Minibinder designs against a Pseudoxanthomonas antibiotic biosynthesis monooxygenase

The target was an antibiotic biosynthesis monooxygenase from Pseudoxanthomonas.

Target sequence: MRSVLAFNGHTVTSGPRTFGFGTKDFPPMYLPVAPLSTTYSYGLATFIKVHAGARDAFVEVLSEVASVACQSPGCLEYIISRVPNDPDGVFVTEFWRNFDDQRGALQLPAITALIERCAPLIDYYDQKPLEPVA

Starting binder sequence: MVEIELDGVIFRIAFDGAGLLPIIQSFVDEYHEEILKDVSPYDLVFRVKLLPPEGDPNKKSAIVDLNGYLFLITRYSDGNVEVEELEEQ

A model of the two together, with the target as the first chain:
Amino acid sequence: MRSVLAFNGHTVTSGPRTFGFGTKDFPPMYLPVAPLSTTYSYGLATFIKVHAGARDAFVEVLSEVASVACQSPGCLEYIISRVPNDPDGVFVTEFWRNFDDQRGALQLPAITALIERCAPLIDYYDQKPLEPVA
Amino acid sequence: MVEIELDGVIFRIAFDGAGLLPIIQSFVDEYHEEILKDVSPYDLVFRVKLLPPEGDPNKKSAIVDLNGYLFLITRYSDGNVEVEELEEQ
């Protein structure tokens, strides 16, 4: 199968068929086919407790992390949530195509710089890997 | 590359940037590969407690609990990293 992409042209009829509908548009993914985004094997759940009063500042910096990380081809979701009833709690849910893509994103200089800005605001964090099934 | 010796075992951490959190992650991954190799990646659970910088701005430290194994990891501004395994209480 080659990602036959944008063969949105219809084949003609019982007469001679012309695949020229597909024209020269072979390779590409004209739909957001990307989806590798619909199949992923690696998730992370991270609970972060920040110092009292630091949550808004932390979320602001972490939102920049999320924005940069999800420009990576393997990042499917990066969701930052405030924890209800815990004014210092933040929960991060990440889903990635695979482990190596997530670790590669952590090595990006822009990410490491932003994470270093987060560190003074963090009291502690817990991280658990996830295996997505649905 | 940063090398760390812990109890006679040399860990080679492939990250040499300045940030403490990426170094912690690299150490966790290397410890898993070298010491906890029979543990599935889906069973690795860890907590990191970032310690206040006790008056030394050139020193960043954290306590890491990896599946019950405790480590004190210290990163210095010159790039050196120290890891000490702590005893259970």

All structures and binding effects here were computed, and would need confirming by experiment.

The first design put tyrosine in place of the binder's Phe15, a loop residue with no steady target contact. This form was predicted to grip the target about as tightly as the parent sequence, the best design so far. Tyrosine made no lasting contact either, so its hydroxyl probably had little to offer.

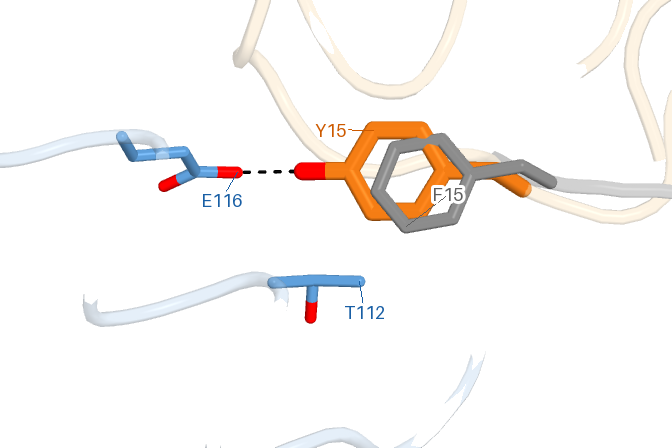
Tyrosine in place of Phe15 near target Thr112 and Glu116, with the old side chain gray, the new one orange and target residues blue. Throughout, dashed lines are the polar contacts of just the one model drawn; a bond that most other predictions lack is treated as absent in the text.

Next came leucine in place of Lys49, a strand residue that formed a salt bridge with target Asp123 and lay against Tyr124. With leucine, the modelled binder appeared to bind less tightly. The Tyr124 contact survived but the salt bridge was lost, suggesting that a greasy side chain poorly suited this acidic neighborhood.

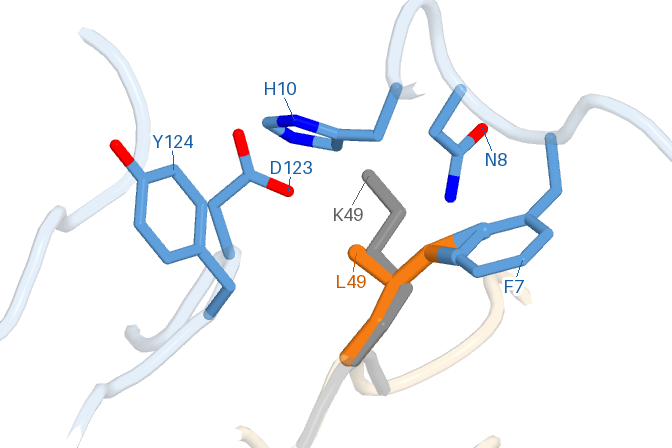
Leucine in place of Lys49, with target Asp123 and Tyr124.

Threonine was tried in place of Phe46, which rested on target Tyr125 and Gln127 and paired backbones with Gln127. By prediction, this variant may well have bound as tightly as the parent sequence. In a different pose, threonine lost the packing but kept the pairing and added a hydrogen bond to the Gln127 backbone. The ring seemed dispensable.

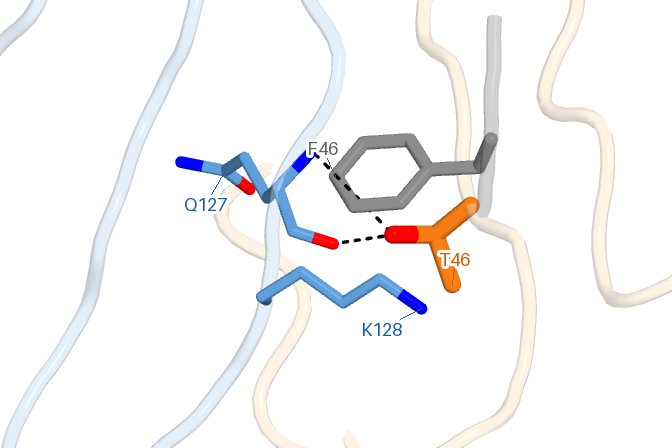
Threonine in place of Phe46, with target Gln127 and Lys128.

Another design put histidine in place of Phe15, still without a steady partner. Predicted affinity was maintained. Histidine also found no lasting contact, consistent with a position outside the interface.

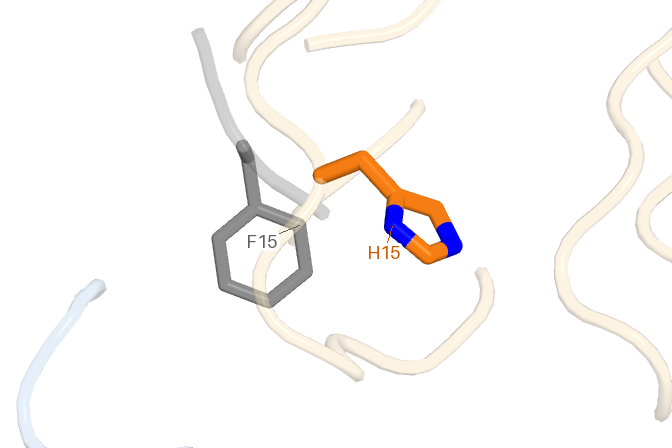
Histidine in place of Phe15, with no target residue close enough to draw.

Histidine in place of Phe15 was then combined with arginine in place of the binder's Tyr42, which hydrogen-bonded to the backbone of target Ser41 and lay against Leu130 and Glu131. The modelled complex was likely looser than with the parent sequence. His15 reached target Gln107, while Arg42 traded the tyrosine's contacts for a salt bridge with Glu131. Since His15 alone had been neutral, that trade was the probable cause.

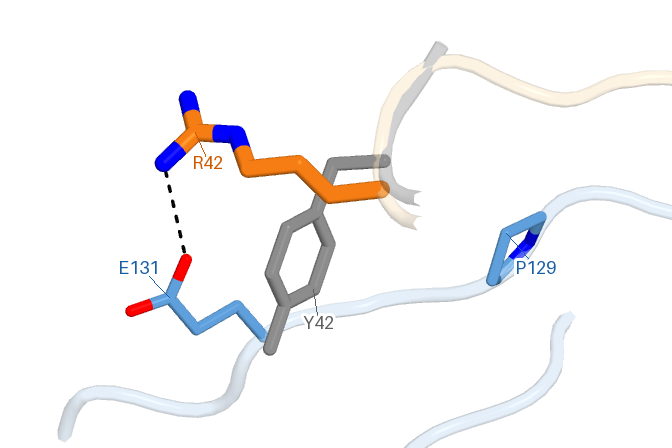
Arginine in place of binder Tyr42, with target Pro129 and Glu131.

The next design had asparagine in place of Gln25, a helix residue resting on target Arg103, and arginine in place of Leu70, which had no steady contact. This form was predicted to grip more tightly and became the parent sequence. Asn25 only grazed target Leu106, Ile115 and Tyr125, and Arg70 stayed clear, but the pose shifted and binder His32 and Leu44 settled against target Phe99. Covering that aromatic ring may have helped, though neither replacement could be credited individually.

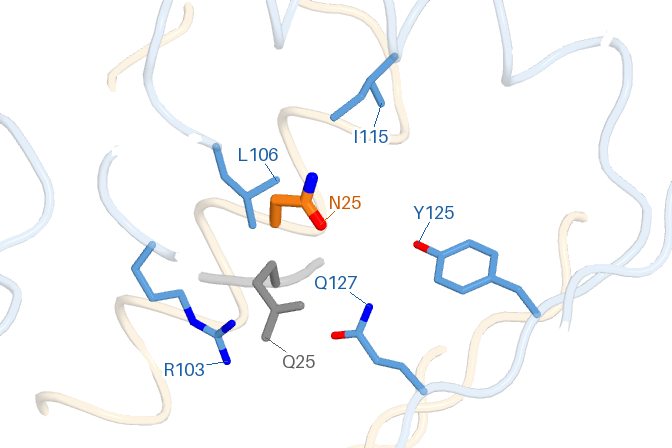
Asparagine in place of Gln25, with target Arg103, Leu106, Ile115 and Tyr125.

Isoleucine went in place of Pro41, a loop residue nestled against the target's Tyr42 and Phe99. With isoleucine, the binder appeared in the prediction to bind far less tightly. No reliable pose emerged, leaving no contacts to inspect. Proline's rigid ring may have shaped the loop to fit these aromatic residues.

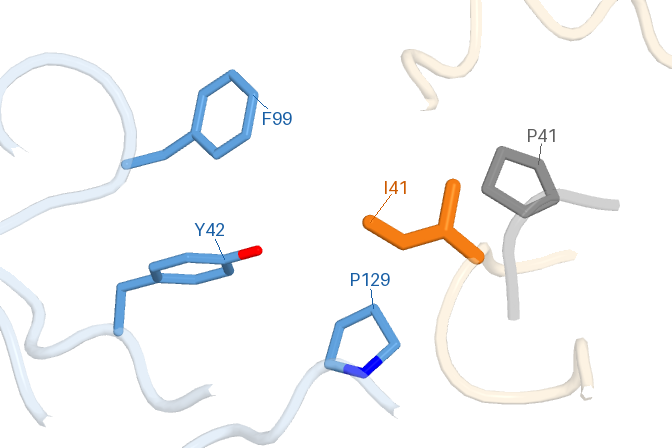
Isoleucine in place of Pro41, with target Tyr42, Phe99 and Pro129.

Methionine was tried in place of Phe46, whose ring still lay on target Tyr125 and Gln127. The calculation suggested that this variant may well have bound more tightly, and it became the parent sequence. Only the backbone pairing with Gln127 remained, so the contacts did not explain the gain. A flexible side chain perhaps let the strands settle together more easily.

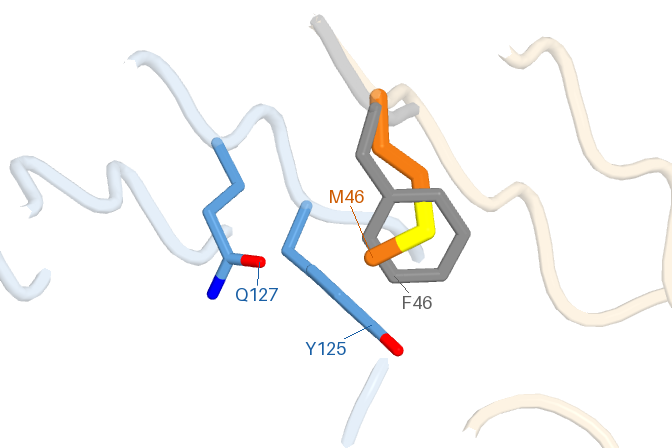
Methionine in place of Phe46, with target Tyr125 and Gln127.

The following design put tyrosine in place of Ser26, a helix residue that brushed target Gln107. Predicted affinity was about unchanged. Tyrosine leaned more fully on Gln107, but extra contact with this polar side chain apparently added little.

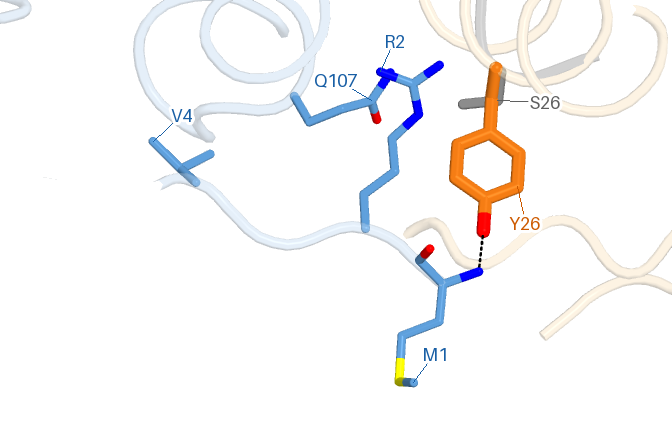
Tyrosine in place of Ser26, with target Gln107, Met1, Arg2 and Val4.

Alanine went in place of Lys49, the partner of target Asp123 and Tyr124. The predicted complex was likely far looser than with the parent sequence, and no dependable pose was found. Alanine lacks both the charge and the reach to cover Tyr124, which might explain a larger loss than with leucine.

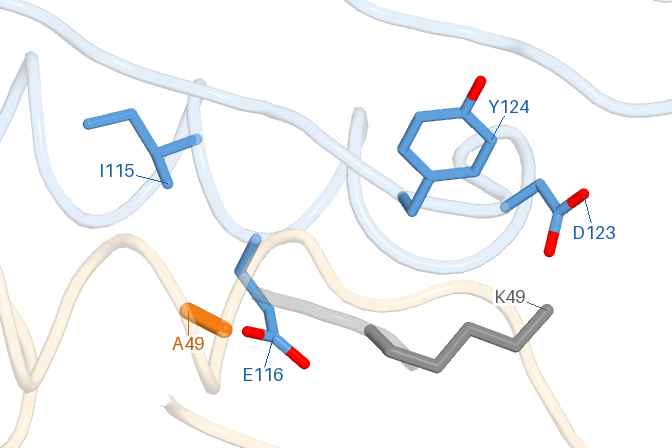
Alanine in place of Lys49, laid onto the earlier pose, with target Asp123 and Tyr124.

Another design paired glutamate in place of Asp16, a loop residue without steady contact, with histidine in place of Pro22, a helix residue touching target Thr112. This form was predicted to grip more tightly and became the parent sequence. Glu16 stayed clear and His22 kept the Thr112 contact. The backbones of His22 and binder Leu21 now hydrogen-bonded to target Glu116, while Pro41 lost touch with target Tyr42. Proline has no backbone NH, so replacing it plausibly let the start of the helix engage the carboxylate, although neither replacement was tested alone.

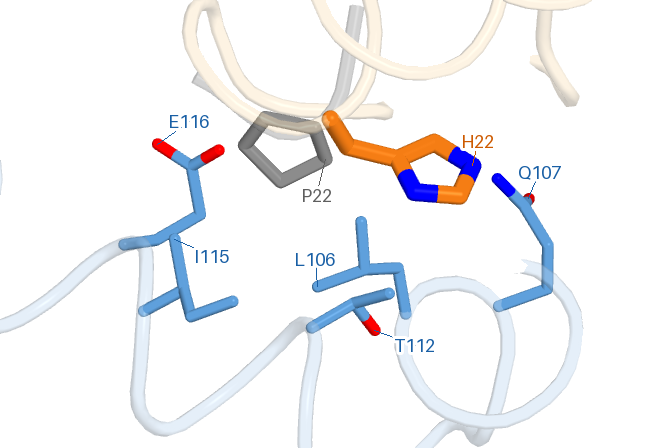
Histidine in place of Pro22, with target Thr112, Ile115 and Glu116.

Next came methionine in place of Leu21 and histidine in place of Arg47. The leucine lay on target Ile115 and Ala119 and bonded to Glu116 through its backbone, and the arginine formed a salt bridge with target Asp126. With both replacements, the modelled binder appeared to bind about as tightly. Met21 kept those contacts and also packed against Glu116 and Tyr125, while His47 hydrogen-bonded to Asp126 and touched Tyr124. Each may have been an adequate substitute, or their effects may have cancelled.

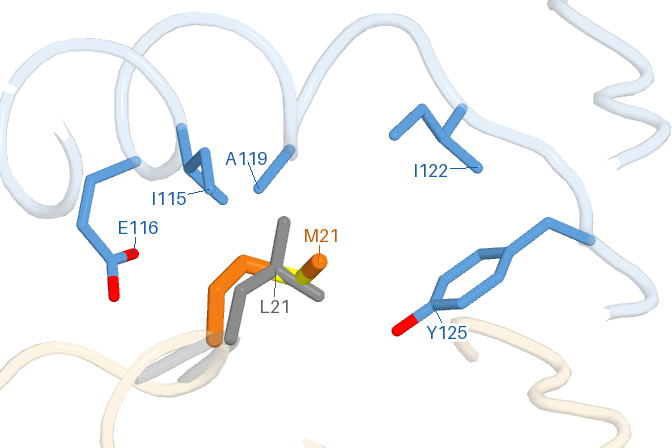
Methionine in place of Leu21, with target Ile115, Glu116, Ala119 and Tyr125.

Alanine was tried in place of Gly19, a loop residue just before the helix that skimmed target Glu116. By prediction, this variant may well have bound far less tightly than the parent sequence. The new methyl pressed on Glu116, the pose shifted, and binder Leu20 lost its backbone hydrogen bond to that glutamate. Even a small side chain probably crowded the site or distorted the turn.

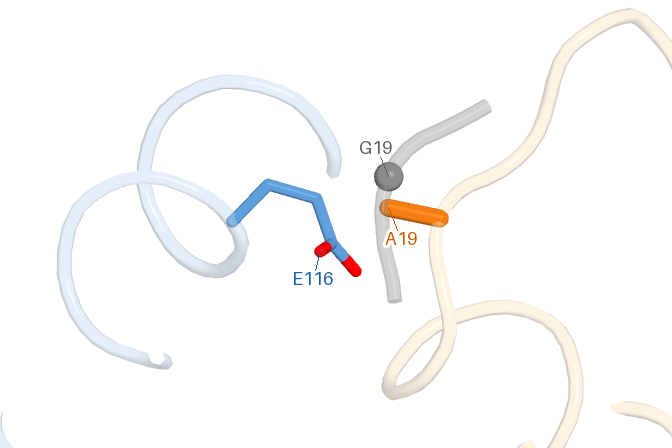
Alanine in place of Gly19, with target Glu116.

A further design put aspartate in place of Arg47 and histidine in place of Lys49, residues salt-bridged to target Asp126 and Asp123 respectively. Predicted affinity held about level. Both bridges vanished and Asp47 sat near the like-charged Asp126, while His49 lay on target Tyr124 and binder Ser26 gained a hydrogen bond to target Gln107. The contacts did not readily explain this tolerance, but neither bridge seemed indispensable. A polar residue able to cover Tyr124 may have sufficed at position 49.

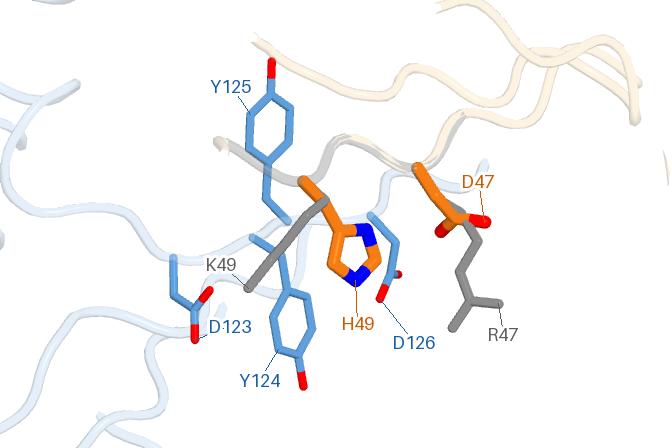
Aspartate in place of Arg47 and histidine in place of Lys49, with target Asp123, Tyr124 and Asp126.

Threonine in place of Ser26, which brushed target Gln107, was combined with tyrosine in place of Met46, which paired backbones with target Gln127. The modelled complex was likely looser than with the parent sequence. Thr26 still only brushed Gln107, whereas Tyr46 kept the pairing, packed against Tyr125 and Gln127, and added a hydrogen bond to Gln127. A ring here may again have fitted less well than methionine, but the threonine could not be ruled out.

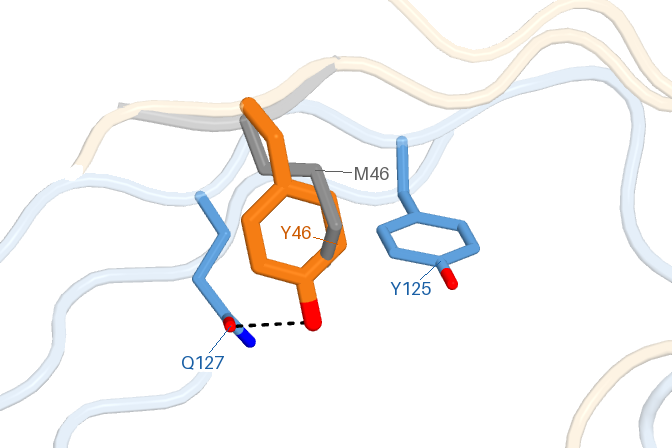
Tyrosine in place of Met46, with target Tyr125 and Gln127.

Glutamine went in place of Asn25, which grazed target Leu106 and Tyr125, together with isoleucine in place of Pro41, which rested on target Phe99. This form was predicted to grip far less tightly and gave no trustworthy pose. Ile41 alone had done the same, so it was the likely cause and the glutamine's effect remained unknown.

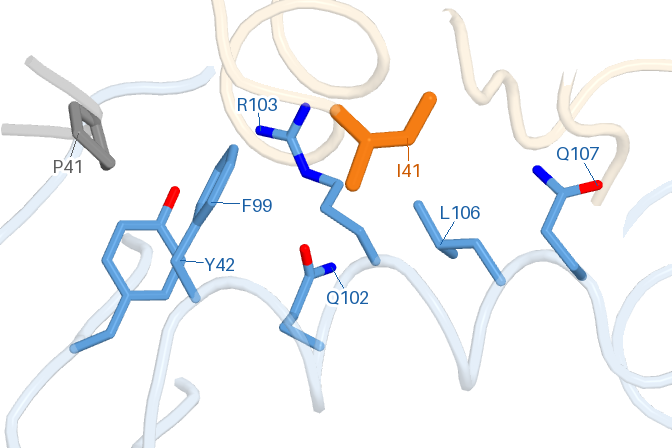
Isoleucine in place of Pro41, laid onto the earlier pose, with target Tyr42, Phe99 and Arg103.

The best design overall carried Glu16, His22, Asn25, Met46 and Arg70. It was predicted to bind far better than the starting binder, with a confidently modelled interface.

Final binder sequence: MVEIELDGVIFRIAFEGAGLLHIINSFVDEYHEEILKDVSPYDLVMRVKLLPPEGDPNKKSAIVDLNGYRFLITRYSDGNVEVEELEEQ

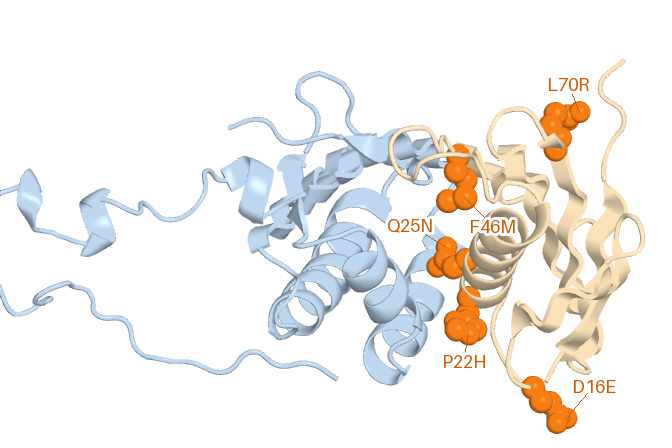
The final complex, with the target pale blue, the binder pale orange and side chains that differ from the start as orange spheres.

The predictions favored a binder strand whose Met46, Val48 and Leu50 paired backbones with target Gln127, Tyr125 and Asp123. Methionine did best at position 46. Position 49 suited a polar side chain that could cover target Tyr124, such as lysine, rather than leucine or alanine, while position 47 was more forgiving.

At the start of the binder's helix, they favored glycine at position 19 and free backbone NH groups at positions 20 to 22 for target Glu116, with a hydrophobic residue at 21 against target Ile115 and Ala119. Further along, binder Asp29 supplied a negative charge for target Arg103, and His32, Pro41 and Leu44 covered target Phe99. Binder Tyr42 anchored the loop against target Ser41, Leu130 and Glu131. The predictions argued against alanine at 19, isoleucine at 41 and probably arginine at 42, and showed no gain from the aromatic replacements at 15 or from tyrosine at 26.